Student: The target is a bacterial GGDEF domain-containing protein, and the binder is a nanobody, numbered sequentially rather than by an antibody scheme.

Target sequence: MEFSNDGIRDSLTGLMAPSLFYESADRLRSWADRKGESLALIAIDAENCDADQLISVARGMTAELRGGDLLTRIGQQKFALLLLGDRSSAGHVIFRLENTIKPRLSFRSIELDQGESIASALNRLNI

Starting design: EVQLVESGGRLVRTGGSLRLSCAASGFTSGDAIMGWFRQAPGKEREVVAAIAMERGSTWHADSVKGRFTISRDNAKNTVYLQMNSLKPEDTAVYYCAAMLISSSTGEPKQYWGQGTQVTVSS

How does this design sit on the target?

Tutor: It covers a helix and the neighboring strand. Binder residues I33, F37, V47, A50, A97 and M99 surround the target's helical F95. In CDR1, D31 forms a salt bridge with target R87. In CDR2, R55 pairs with target D86, and S57 hydrogen-bonds to target H92. CDR3 follows the strand, where G106 makes a backbone hydrogen bond with target S109. All structures and outcomes here are a model's predictions, plausible but untested by experiment.

Student: With that as the baseline, what does W59->Q do in CDR2?

Tutor: Predicted stability stays about the same. Tryptophan lies against target R96, while glutamine hydrogen-bonds to it and rests on target H92. That looks like an even trade, and the baseline keeps W59.

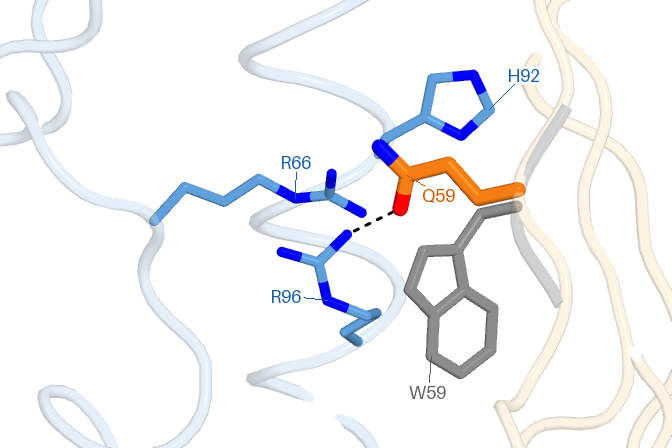
W59->Q with the old side chain in gray, the new one in orange, and target R66, H92 and R96 in blue. In every panel, a dashed line is a polar contact in that particular model; the discussion ignores those that don't recur across predictions.

Student: What about its neighbor, with T58->I?

Tutor: This edit is predicted to be neutral. Both residues only graze target H92, so exchanging a hydroxyl for more hydrocarbon adds nothing evident to the interface. T58 stays.

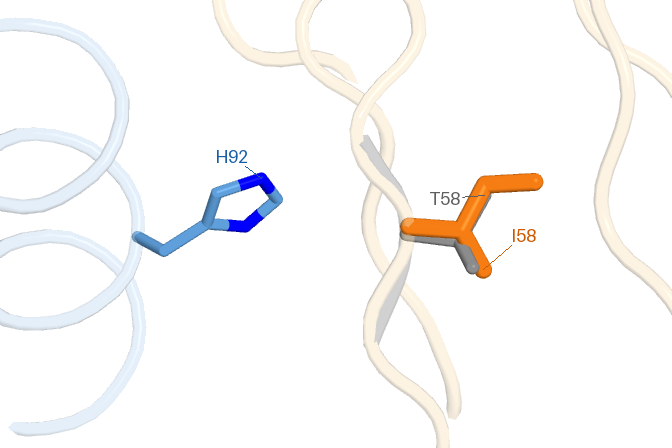
T58->I beside target H92.

Student: And T105->S in CDR3?

Tutor: No real change is predicted, so T105 remains. Either side chain just brushes target R108, which suggests that threonine's extra methyl group matters little here.

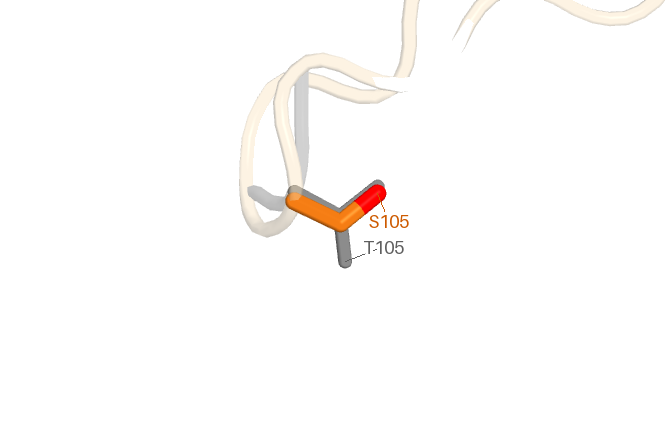
The binder's T105->S edit in close-up.

Student: How does I101->Y fare in the same loop?

Tutor: The complex is predicted to be about as stable as before. Isoleucine skims target G91, I94 and S109, and tyrosine adds a light touch on R87. Elsewhere, binder G106 loses its backbone bond to target S109, and binder E107 leaves target R108. In return, binder S57 hydrogen-bonds to target S88, while binder Q110 meets target F95 and bonds to E98. The gains may cancel the losses, and I101 is retained.

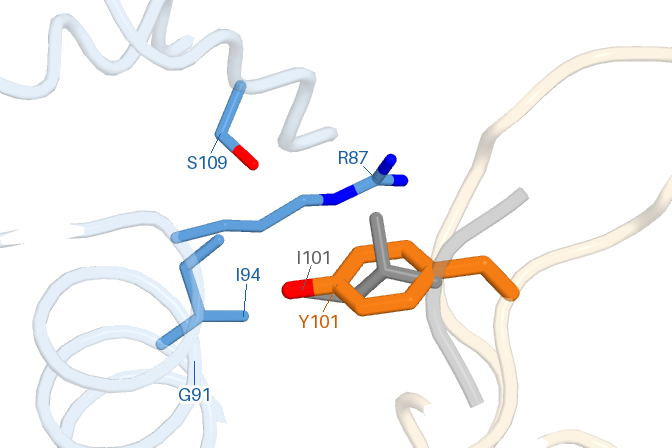
I101->Y among target R87, G91, I94 and S109.

Student: What happens with A32->I in CDR1?

Tutor: It is predicted to stabilize the complex, and it joins the baseline. Neither residue has a lasting contact with the target, but the adjacent binder D31 now lies against target R87 as well as pairing with its charge. The larger side chain may help indirectly, by supporting the loop's shape.

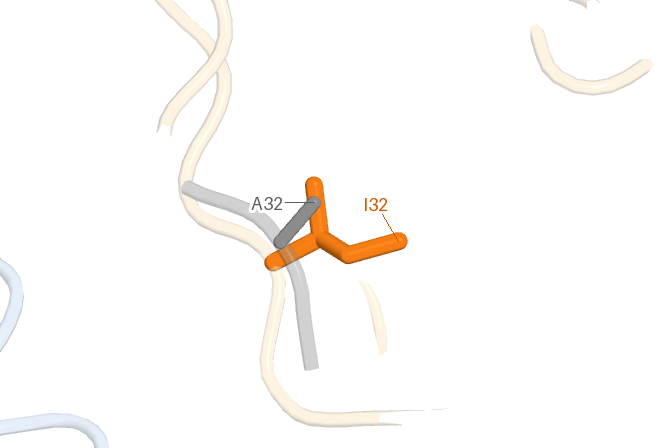
A close view of A32->I on the binder.

Student: Next door, what does D31->I do?

Tutor: That edit is predicted to destabilize the complex. Aspartate offers target R87 a complementary charge and close contact, whereas isoleucine finds no steady partner. Losing those interactions with nothing in return probably explains the cost, so D31 stays.

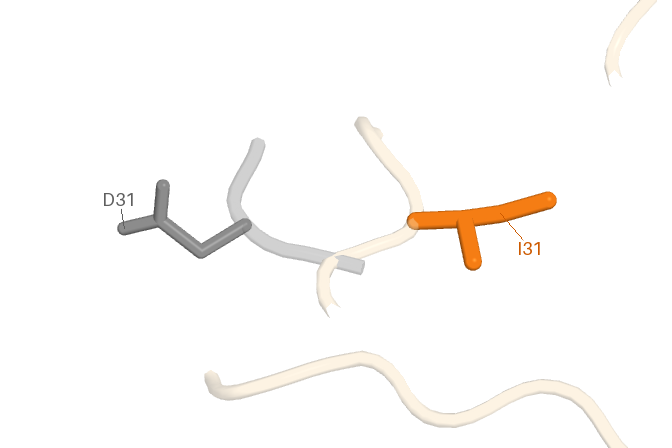
D31->I, with the old binder laid onto the new pose.

Student: And R55->K in CDR2?

Tutor: The prediction is essentially unchanged. Lysine preserves the salt bridge to target D86, although its chain rests on target S88 instead of D86. Either positive residue seems to serve, and the baseline keeps arginine.

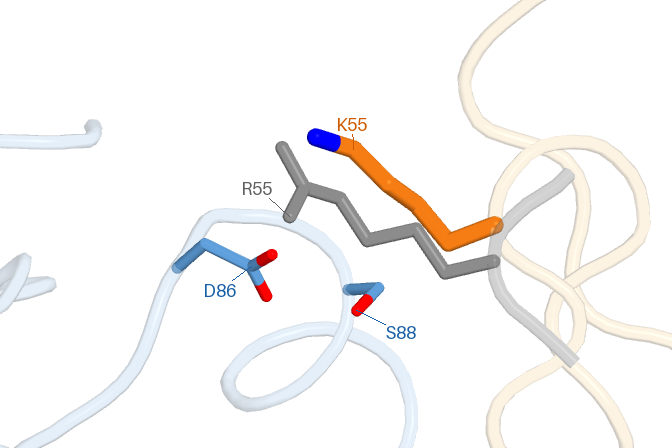
R55->K with target D86 and S88.

Student: What comes of P108->F in CDR3?

Tutor: A large destabilization is predicted, and the edit is dropped. Proline sits against target I94 and F107, where helix and strand meet. Phenylalanine reaches those plus target R108 and S109, but touching more residues need not mean fitting better. Its ring may be too bulky for the loop to lie comfortably along the strand.

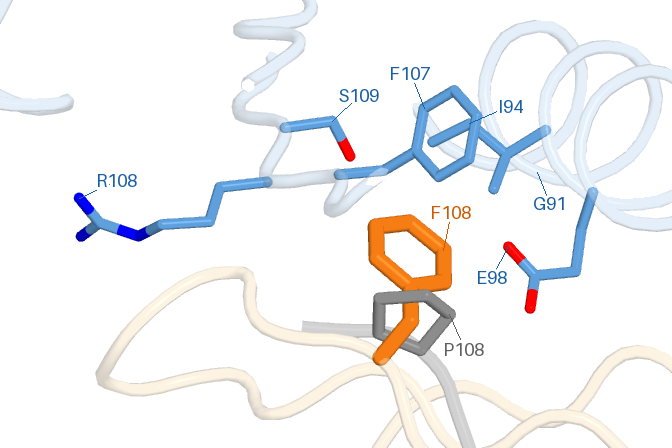
P108->F amid target G91, I94, E98, F107, R108 and S109.

Student: Back in CDR1, how does D31->P compare with the baseline?

Tutor: It comes out level in predicted stability. Like isoleucine, proline gives up the interactions with target R87. Here, however, binder I101 gains a backbone hydrogen bond with R87, and binder Q110 settles against target F95. These may compensate for the missing salt bridge. D31 is carried forward.

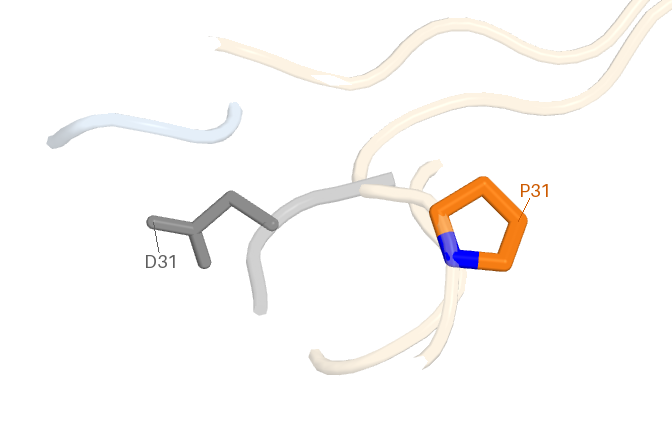
D31->P, with the earlier binder superimposed on the new pose.

Student: What does the trial of A50->H in CDR2 show?

Tutor: It is predicted neither to stabilize nor to destabilize the complex. Alanine touches only target F95, while histidine also reaches H92 and R96 and hydrogen-bonds to H92. Perhaps the cost of burying a polar ring offsets those additions. A50 remains.

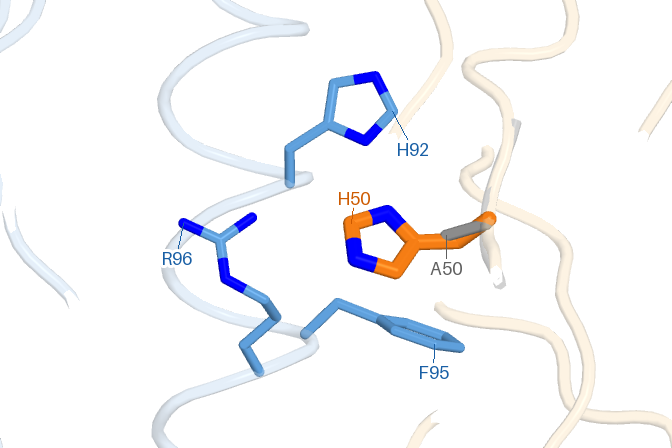
A50->H next to target H92, F95 and R96.

Student: And I101->H in CDR3?

Tutor: This is predicted to destabilize the complex greatly. Histidine makes the same glancing contacts as tyrosine did, and again binder G106 and E107 lose their hold on target S109 and R108. This time no new contacts appear elsewhere, which may be why the two rings fare so differently. The baseline keeps I101.

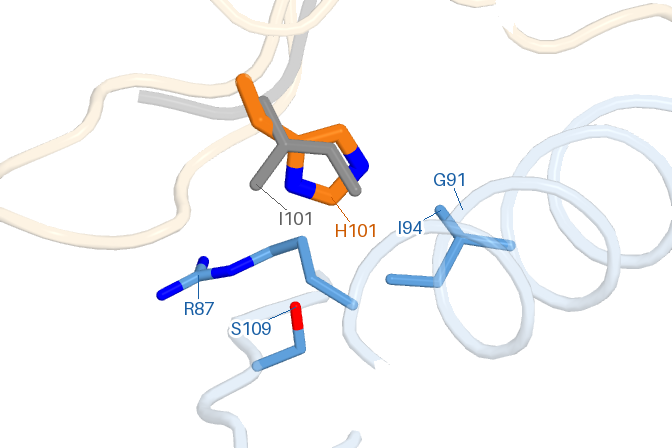
I101->H with target R87, G91, I94 and S109.

Student: How about P108->A?

Tutor: Alanine is predicted to stabilize the complex and enters the baseline. It keeps the contact with target F107 and adds a backbone hydrogen bond to it. Proline has no amide hydrogen to donate, so replacing it plausibly lets CDR3 pair more fully with the target's strand. That seems to outweigh losing this position's contact with target I94 and that of binder E107 with target R108.

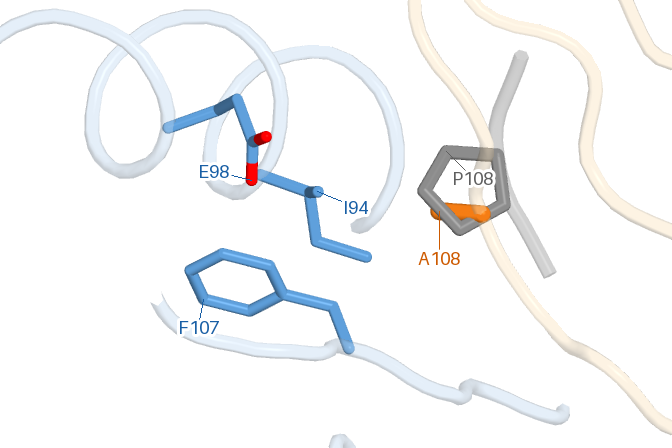
P108->A near target I94, E98 and F107.

Student: What is the effect of A50->Y on that baseline?

Tutor: The complex is predicted to be strongly destabilized, so alanine stays. Tyrosine touches target H92 as well as F95, but three other contacts go: binder V47 with target F95, binder M99 with target G91, and the backbone hydrogen bond between binder S57 and target H92. Histidine is tolerated on the earlier baseline, so a ring can fit, but the longer tyrosine may wedge the surfaces apart.

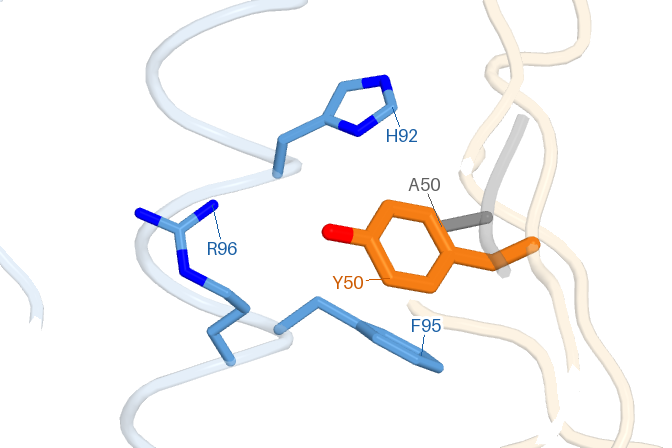
A50->Y beside target H92, F95 and R96.

Student: And one position along, I51->N?

Tutor: Predicted stability hardly moves. Isoleucine and asparagine each make only marginal contact with target H92, so the interface seems indifferent to this change in polarity. I51 is kept.

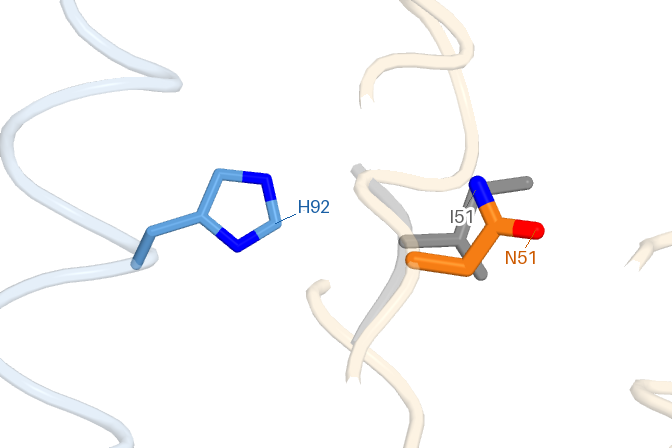
I51->N with target H92.

Student: What does A108->L do in CDR3?

Tutor: Leucine is predicted to destabilize the complex severely. It lies against target I94, F107 and R108, but alanine's backbone bond to F107 disappears. Together with the phenylalanine result, this suggests that a bulky side chain holds the loop away from the strand. A108 stays.

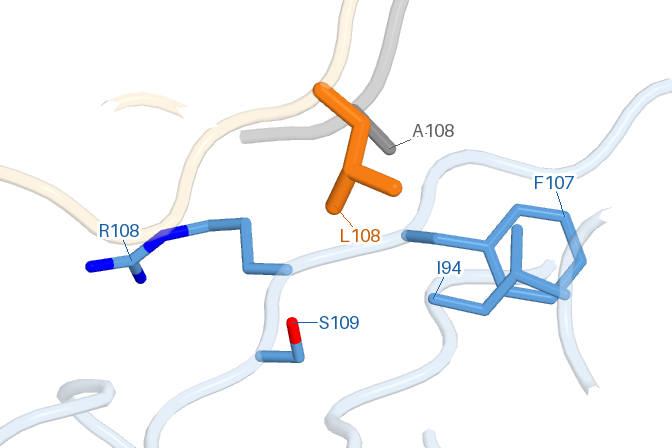
A108->L among target I94, F107, R108 and S109.

Student: How does D31->F turn out?

Tutor: No appreciable difference is predicted. The salt bridge goes, but phenylalanine rests against target R87 and S88. An aromatic face can interact favorably with arginine, which might supply what isoleucine lacks here. The baseline retains D31.

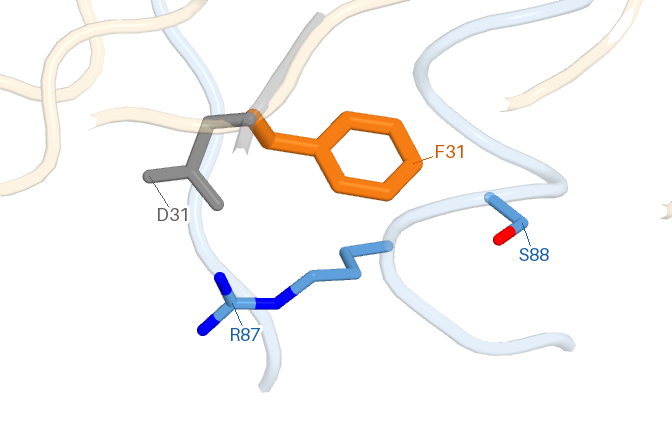
D31->F alongside target R87 and S88.

Student: What about M99->L in CDR3?

Tutor: It is predicted to stabilize the complex and is carried forward. Leucine covers the same target residues as methionine: G91, I94 and F95. Around it, binder I33 gains contact with target H92, and binder A108 with target I94. The shorter, less flexible side chain may let its neighbors close in on the helix.

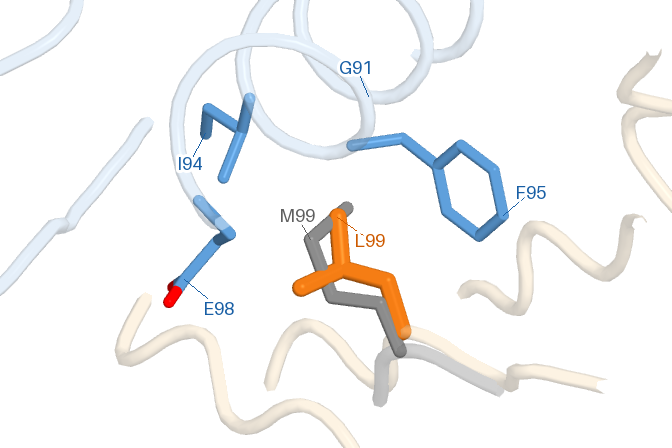
M99->L with target G91, I94, F95 and E98.

Student: And G35->R in CDR1?

Tutor: Arginine is predicted to destabilize the complex by a wide margin, and G35 stays. Glycine lies just within reach of target F95. The variant has no reliable modelled arrangement, so its contacts cannot explain the result, though a long, charged side chain probably fits poorly in this hydrophobic patch.

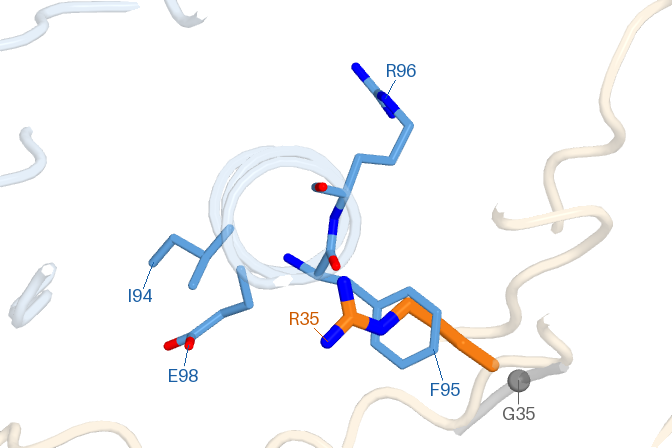
G35->R laid onto the earlier design's pose, with target I94, F95, R96 and E98.

Student: Which design is best overall?

Tutor: The one carrying A32->I, P108->A and M99->L. Its complex is predicted to be far more stable than the starting one, and its interface is modelled with confidence.

Final design: EVQLVESGGRLVRTGGSLRLSCAASGFTSGDIIMGWFRQAPGKEREVVAAIAMERGSTWHADSVKGRFTISRDNAKNTVYLQMNSLKPEDTAVYYCAALLISSSTGEAKQYWGQGTQVTVSS

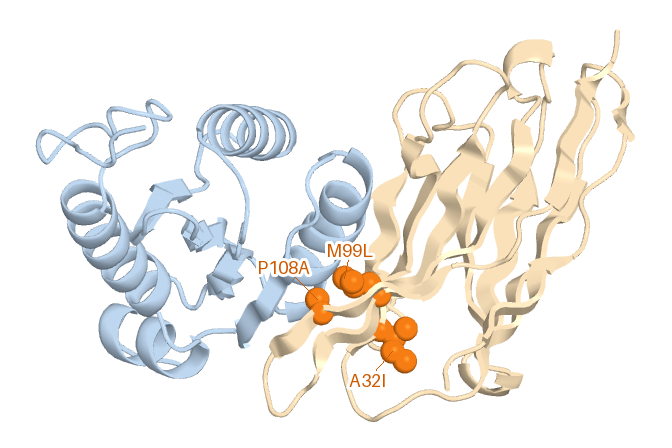
The whole final complex, with the target in pale blue, the binder in pale orange, and side chains that differ from the start as orange spheres.

Student: What does this target want from a binder?

Tutor: The predictions favor a snug hydrophobic surface around target F95, built from binder I33, F37, V47, A50, A97 and L99, with leucine preferred to methionine at 99. They also favor backbone pairing along the strand, from binder G106 to target S109 and from a small A108 to target F107. Isoleucine at binder position 32 appears to help indirectly.

Around that core, binder S57 hydrogen-bonds to target H92, and either arginine or lysine at binder position 55 complements target D86. Aspartate at binder position 31 suits target R87, though phenylalanine and proline, which bring other contacts, do about as well. Binder positions 51, 58, 59 and 105 tolerate the edits tried.

On the binder, the predictions argue against arginine at 35, tyrosine at 50, and phenylalanine or leucine at 108, all likely to crowd the interface. They also disfavor isoleucine at 31 and histidine at 101, which give up polar interactions without replacing them.